Scientist: The target is an SRPBCC domain-containing protein from Alphaproteobacteria.

Target sequence: MTAPAPVAPSLTLKRRIKAPPEKVFAAWTQPQLMRQWFAPAHAATLEVDCDLRIGGRYRVLMHVEDDGRDHEASGVYREIVPHERLVFTWTWLNRPEEGETLVTLHFRPDDGHTLFTLTHERFASEQLRDEHSNGWSGALDKLVQVSEA

Starting binder: MKKKKIEYIIAIFKYKGEYSLYWGSPENGIRMRMIKSKEELEKFIKEIKKRLKKKYGKNIKITVREFDDAEEQYKLVMELLEKNR

Folding the sequences together gives this model.
């Protein structure tokens, strides 16, 4: 009998957004919307460059006030199901040693609104998971504002 | 053997002094980027056209469309993504 392999840390964040799934999904796939929200609370999105196809690569450049540094996220789209589901990998180009992680988004209709779920998994450590949870929480608060506007 | 021209689209929407840009084709996928000024946009489109003409010669048709409405620009993108499924 063999013990199961340890499960890599993961996070799940949920938001009930007062907008239809089409509008929330658009906020992840329109450059002028991503520019407004796709960074932690005290950070600014500087650049957005996305190849919107399965196997296509995306890149988002952010400036984080806390450390005064630029952070660059990049990855590959694994699934694109318009208005329902988006799956992509995540790597920090400025910290490649942290490894590749996986982000899964669900856009579930909920009485004219959206029950939005973000799952981010395969973190190398609980500390990295917790840091991303904090960053995502701030970014998702902005996503709600942009989607409901 | 002569092949049909590749139809390539550059779709532009001006937003608060910046430009929301999509470019690509159903066969090659759709890229998107936020461009910070008209000067940078013109340079970027010129470079896209130069690379495409070098790669495809006269076998490419490039259409540049400006949109007044972000939803119409986005609708084009979603239609192209569906064709590329």
């Amino acid at each position: 009998m063999t013990a199961p392999a340890p499960v890599a840390p993961s996070l799940t964040l949920k938001r009930r957004i007062k907008a239809p799934p089409e509008k929330v999904f658009a906020a992840w796939t329109q450059p002028q919307l991503m520019r407004q929200w796709f960074a932690p609370a005290h950070a600014a999105t500087l650049e957005v460059d996305c190849d919107l196809r399965i196997g296509g690569r995306y890149r988002v450049l952010m400036h984080v006030e806390d450390d005064g540094r630029d952070h660059e996220a990049s990855g590959v789209y694994r699934e694109i199901v318009p208005h329902e589901r988006l799956v992509f990998t995540w790597t920090w180009l400025n910290r490649p040693e942290e490894g590749e992680t996986l982000v899964t988004l669900h856009f579930r209709p909920d009485d004219g609104h959206t029950l939005f779920t973000l799952t981010h998994e395969r973190f190398a450590s609980e500390q990295l998971r917790d840091e991303h949870s904090n960053g995502w929480s701030g970014a998702l608060d902005k996503l709600v504002q942009v989607s409901e506007a | 053997m002569k092949k049909k021209k590749i139809e390539y689209i550059i779709a532009i929407f001006k937003y608060k002094g910046e430009y929301s840009l999509y470019w690509g084709s159903p066969e090659n996928g759709i890229r998107m980027r936020m461009i910070k000024s008209k000067e940078e946009l013109e340079k970027f489109i010129k470079e896209i056209k130069k690379r495409l003409k070098k790669k495809y010669g006269k076998n490419i048709k490039i259409t540049v469309r400006e949109f007044d409405d972000a939803e119409e620009q986005y609708k084009l993108v979603m239609e192209l993504l569906e064709k590329n499924r």

Colleague: All structures and effects here are computed, judged at the predicted interface rather than measured.

Scientist: What happens with binder mutations glycine 29 to leucine and methionine 34 to leucine?

Colleague: The modelled interface deteriorates sharply, and the candidate cannot be placed reliably. In the binder's third strand, Gly29 only grazes target Arg53, while Met34 rests against target Pro31, Gln32 and Arg35. Leucine could crowd the first site or fit the second poorly.

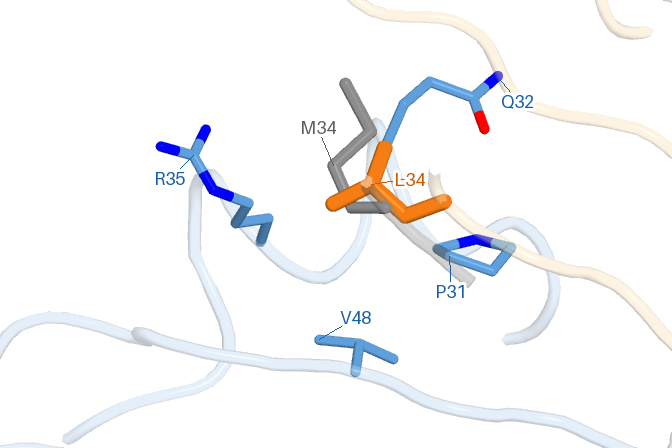
Methionine 34 to leucine near target Pro31, Gln32 and Arg35, with the old side chain gray, the new one orange and target residues blue. Dashes in these pictures mark polar contacts in a single prediction; the text counts only contacts that most of the models share.

Scientist: What about isoleucine 30 to methionine with arginine 31 to glutamine?

Colleague: Binding is predicted to weaken greatly, with no dependable pose. On that same strand, Ile30 makes a backbone hydrogen bond with target Leu52, and Arg31 forms a salt bridge with target Asp49 while lying against Asp51. Losing positive charge beside two aspartates may contribute.

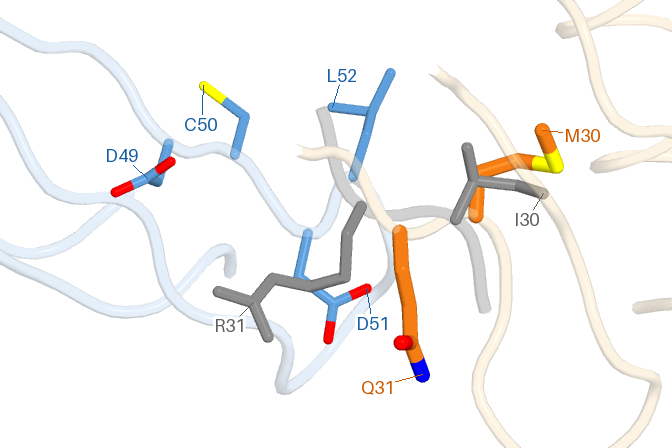
Isoleucine 30 to methionine and arginine 31 to glutamine, with target Asp49, Asp51 and Leu52.

Scientist: And tryptophan 23 to asparagine with arginine 33 to tyrosine?

Colleague: That is predicted to be neutral, so the reference remains the starting design. Position 23, in the second strand, loses a marginal contact with target Asp49. Tyr33 leans on that aspartate where arginine made a salt bridge, suggesting this charge pair is dispensable.

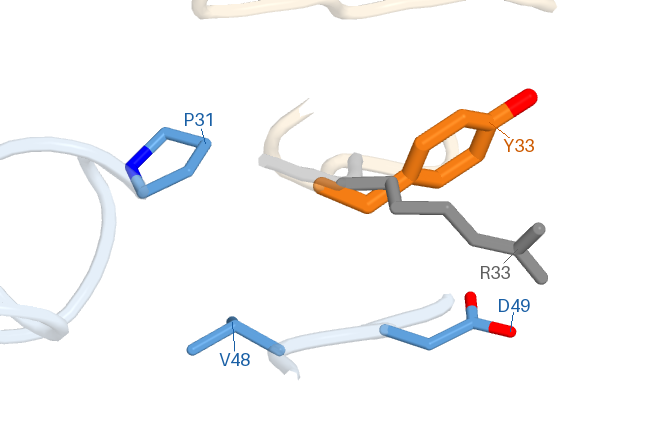
Arginine 33 to tyrosine, with target Val48 and Asp49.

Scientist: Suppose isoleucine 30 to methionine accompanies arginine 33 to histidine.

Colleague: The candidate is predicted to bind more weakly, and its placement is uncertain. Mostly uncharged histidine is unlikely to keep the salt bridge to target Asp49. Since the tyrosine candidate manages without it, Met30 is suspect, though neither mutation is isolated.

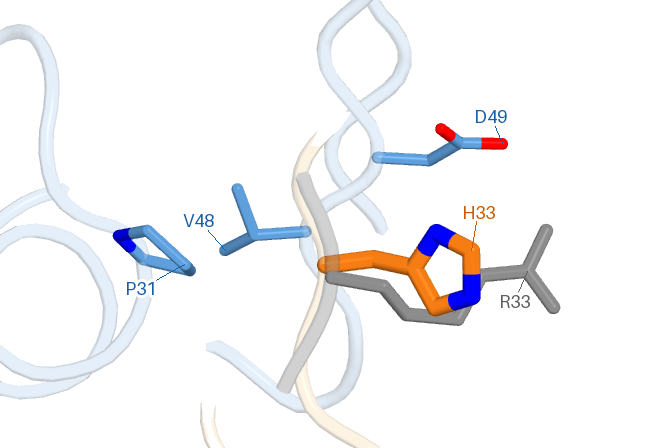
Arginine 33 to histidine, with target Val48 and Asp49.

Scientist: How about glutamate 18 to glutamine with asparagine 84 to aspartate?

Colleague: The modelled interface deteriorates, leaving no trustworthy pose. Glu18, in the second strand, pairs with target Arg35, whereas Asn84, in the second helix, has no stable partner. Glutamine keeps glutamate's shape without its charge, so losing the salt bridge is a plausible cause.

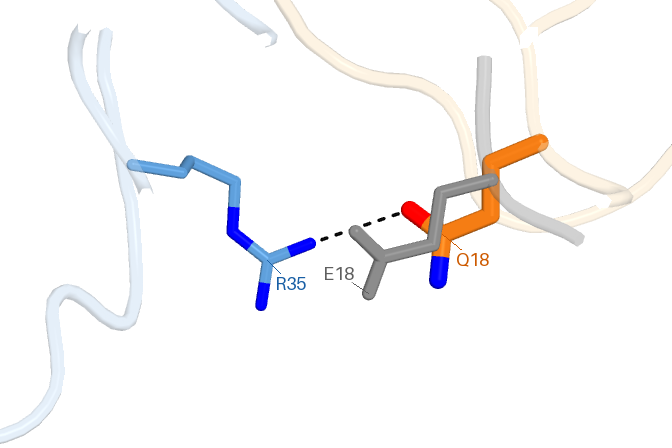
Glutamate 18 to glutamine, with target Arg35.

Scientist: What does isoleucine 48 to threonine do?

Colleague: It is predicted to strengthen binding, and this candidate becomes the reference. Position 48, in the binder's first helix, makes no lasting target contact with either side chain, so the contacts don't explain the gain.

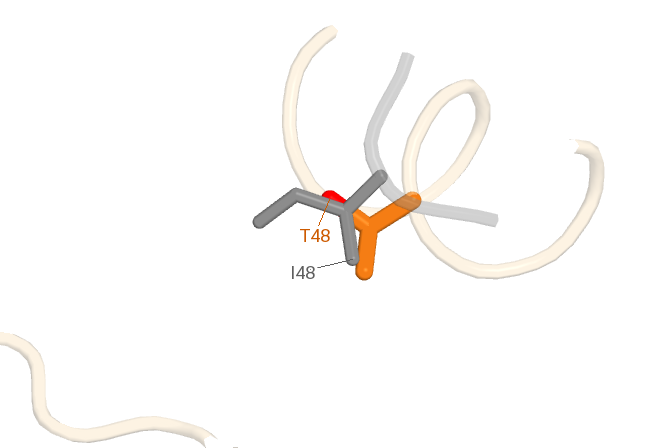
Isoleucine 48 to threonine, with no target residue close enough to draw.

Scientist: Now take tryptophan 23 to histidine with methionine 32 to valine.

Colleague: The pair is predicted to be strongly deleterious, with no reliable placement. Trp23 only brushes target Asp49, but third-strand Met32 nestles against target Thr29, Pro31 and Cys50, sharing a backbone hydrogen bond with the last. Short, branched valine probably lacks that reach.

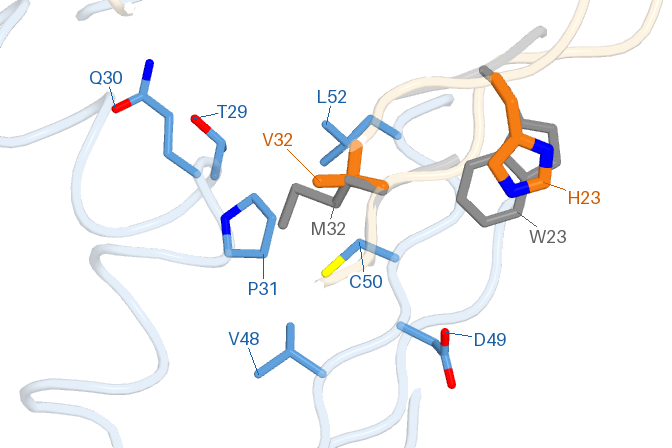
Methionine 32 to valine and tryptophan 23 to histidine, with target Thr29, Pro31, Asp49 and Cys50.

Scientist: And serine 20 to alanine with glutamate 66 to tyrosine?

Colleague: The modelled interface improves, and both mutations join the reference. In the second strand, Ala20 gives up serine's hydrogen bond to target Gln32 but stays against it, so a small nonpolar group seems sufficient. Binder Met32 gains contact with target Gln30. Position 66, in the fourth strand, has no consistent target contact before or after. Neither mutation can be credited alone.

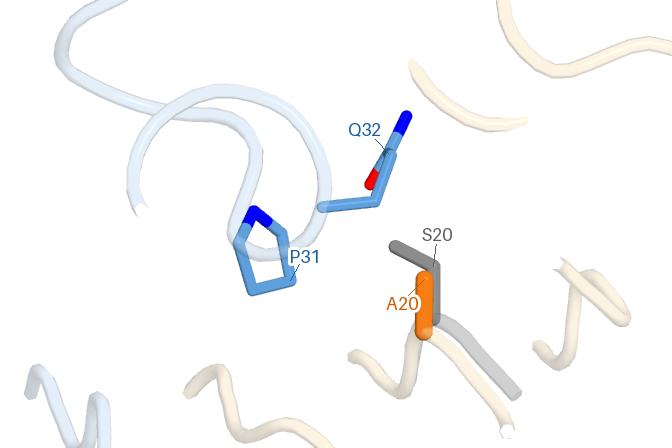
Serine 20 to alanine, with target Pro31 and Gln32.

Scientist: What comes of phenylalanine 13 to valine with methionine 78 to glutamine?

Colleague: Much weaker binding is predicted. First-strand position 13 loses a faint contact with target Gln32. In the second helix, position 78 trades packing against target Pro82 for contact and a hydrogen bond with His83. That bond may not repay the lost hydrophobic contact, or removing phenylalanine may unsettle the binder's core.

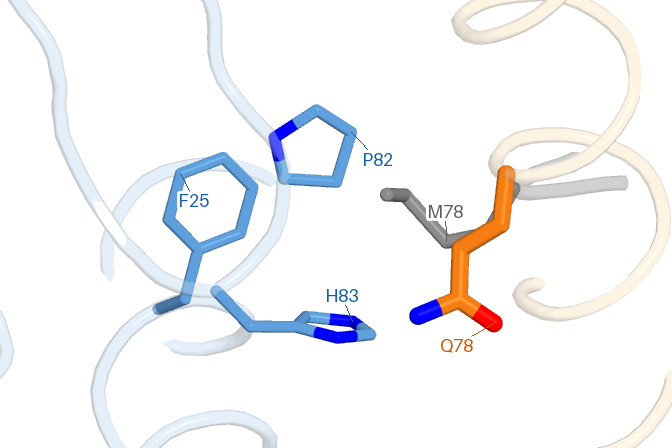
Methionine 78 to glutamine, with target Pro82 and His83.

Scientist: What about methionine 32 to alanine alone?

Colleague: The modelled interface deteriorates severely. Met32 touches target Thr29, Gln30, Pro31, Met34, Cys50 and Leu52; alanine keeps only the Pro31 contact and the backbone bond to Cys50. Binder Tyr22 gains contact with target Leu52, but binder Arg31 loses its salt bridge and binder Tyr74 loses its hold on target Thr29. The long side chain appears to anchor its surroundings.

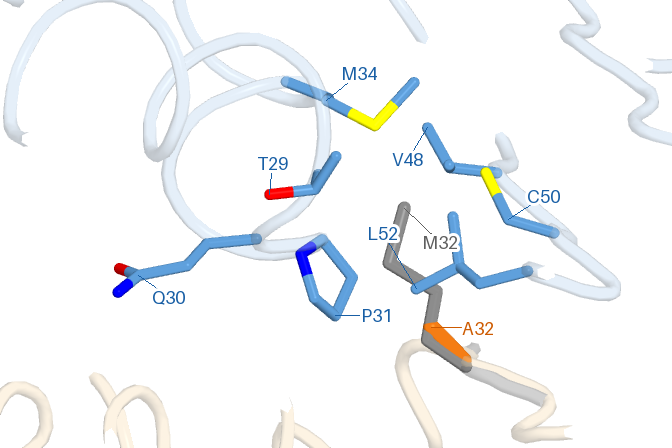
Methionine 32 to alanine, with target Thr29, Pro31, Met34, Cys50 and Leu52.

Scientist: And isoleucine 30 to histidine with glutamate 82 to glutamine?

Colleague: They are predicted to weaken binding considerably, and the pose is unresolved. Second-helix Glu82 only skims target Pro82 and His83. Ile30 bonds to target Leu52 through its backbone, which a polar ring might displace, but that is conjecture.

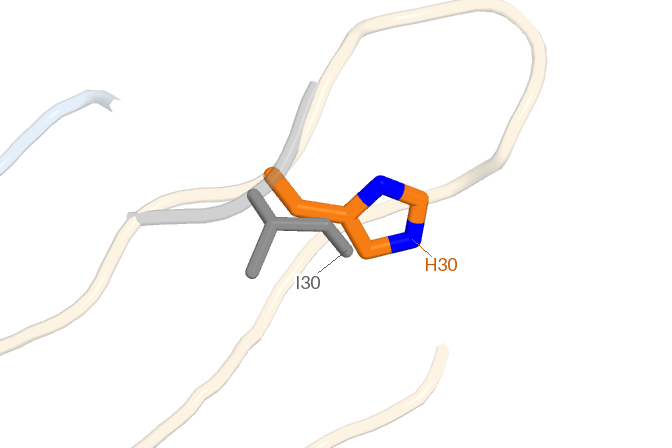
Isoleucine 30 to histidine, with no target residue close enough to draw.

Scientist: How does isoleucine 30 to valine fare with methionine 78 to phenylalanine?

Colleague: This candidate is predicted to bind far more weakly. Val30 keeps the backbone bond and adds packing with target Leu52, while Phe78 reaches target His83 as well as Pro82. Binder Tyr22 and Ala70 gain contacts too. However, binder Tyr74 leaves target Thr29 and hydrogen-bonds to His83, so the bulkier ring may shift the helix unfavorably.

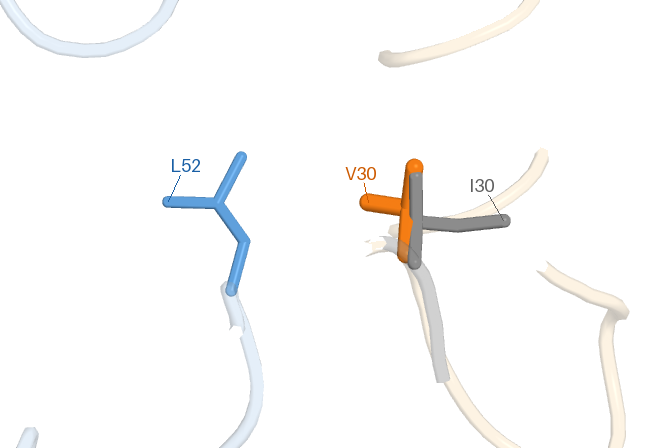
Isoleucine 30 to valine, with target Leu52.

Scientist: What about glutamate 18 to lysine with isoleucine 30 to serine?

Colleague: The modelled interface deteriorates greatly, and the binder docks differently. Lys18 loses the salt bridge to target Arg35, which would repel it. Ser30 lacks the backbone bond to target Leu52 and merely grazes Val48 and Asp49. Either loss could drive the move.

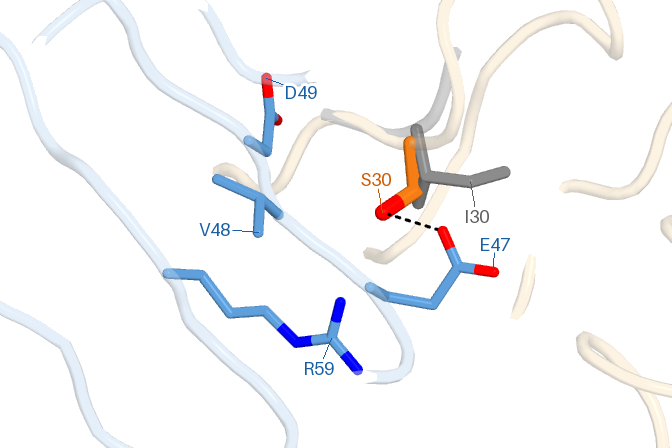
Isoleucine 30 to serine, with the old binder laid onto the new pose near target Val48 and Asp49.

Scientist: And phenylalanine 13 to valine with arginine 31 to isoleucine?

Colleague: Together they are predicted to be highly deleterious, with no credible pose. Isoleucine cannot replace arginine's salt bridge to target Asp49 and puts a greasy group beside Asp51. Val13, which replaces a ring that just reaches target Gln32, may share the responsibility.

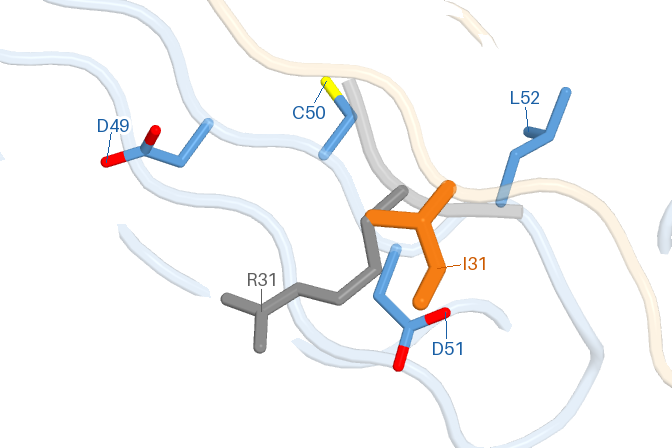
Arginine 31 to isoleucine, with target Asp49 and Asp51.

Scientist: What happens with leucine 81 to valine and arginine 85 to glutamine?

Colleague: The candidate is predicted to bind more tightly and becomes the reference. Val81, in the second helix, retains leucine's contact with target Leu52. At the binder's tail, Arg85 has no stable partner, whereas Gln85 lies against target Ile80 and hydrogen-bonds to its backbone. That attachment may explain the gain, though valine could contribute.

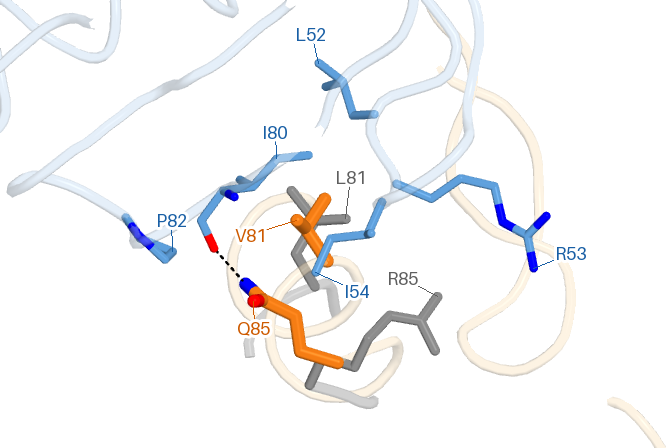
Arginine 85 to glutamine and leucine 81 to valine, with target Leu52 and Ile80.

Scientist: And isoleucine 30 to valine with methionine 32 to alanine?

Colleague: Binding is predicted to weaken drastically. Both backbone bonds survive, but Ala32 again packs only against target Pro31. Binder Tyr74 abandons target Thr29 for His83, and binder Val81 loses target Leu52. This resembles Ala32 alone, suggesting valine offers no rescue.

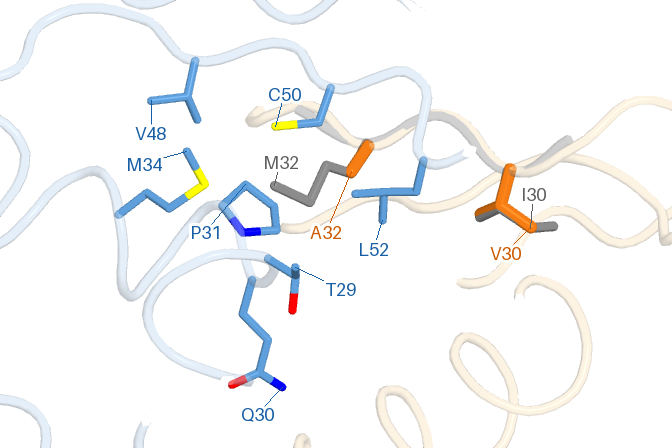
Methionine 32 to alanine and isoleucine 30 to valine, with target Pro31, Cys50 and Leu52.

Scientist: Which design is best overall?

Colleague: The one carrying Ala20, Thr48, Tyr66, Val81 and Gln85. Its modelled interface is confident and much improved over the start.

Final binder: MKKKKIEYIIAIFKYKGEYALYWGSPENGIRMRMIKSKEELEKFIKETKKRLKKKYGKNIKITVRYFDDAEEQYKLVMELVEKNQ

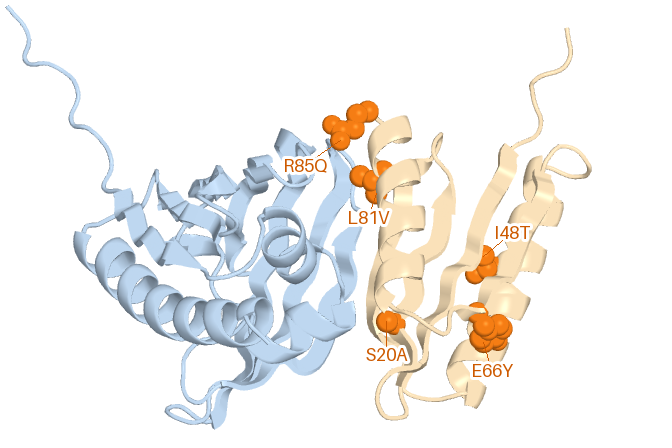
The final complex, with the target pale blue, the binder pale orange and side chains that differ from the start as orange spheres.

Scientist: So what does this target want from a binder?

Colleague: The predictions favor a strand bonded to the backbone of target Cys50 and Leu52, with a long hydrophobic side chain, binder Met32, as its anchor. They favor binder Glu18 opposite target Arg35 and binder Arg31 opposite target Asp49; charge at binder position 33 seems optional.

Around these, binder Tyr22 and Tyr74 hydrogen-bond to target Thr29, binder Tyr15 bonds to target Gln36, and binder Met34 covers target Pro31. Small Ala20 suits target Gln32, Val81 supplies hydrophobic contact with target Leu52, and Gln85 offers an amide to target Ile80.

Above all, the predictions argue against shortening binder Met32. They also discourage removing the charges at binder positions 18 and 31 or replacing binder Phe13, Ile30 or Met78, though that evidence comes only from paired mutations.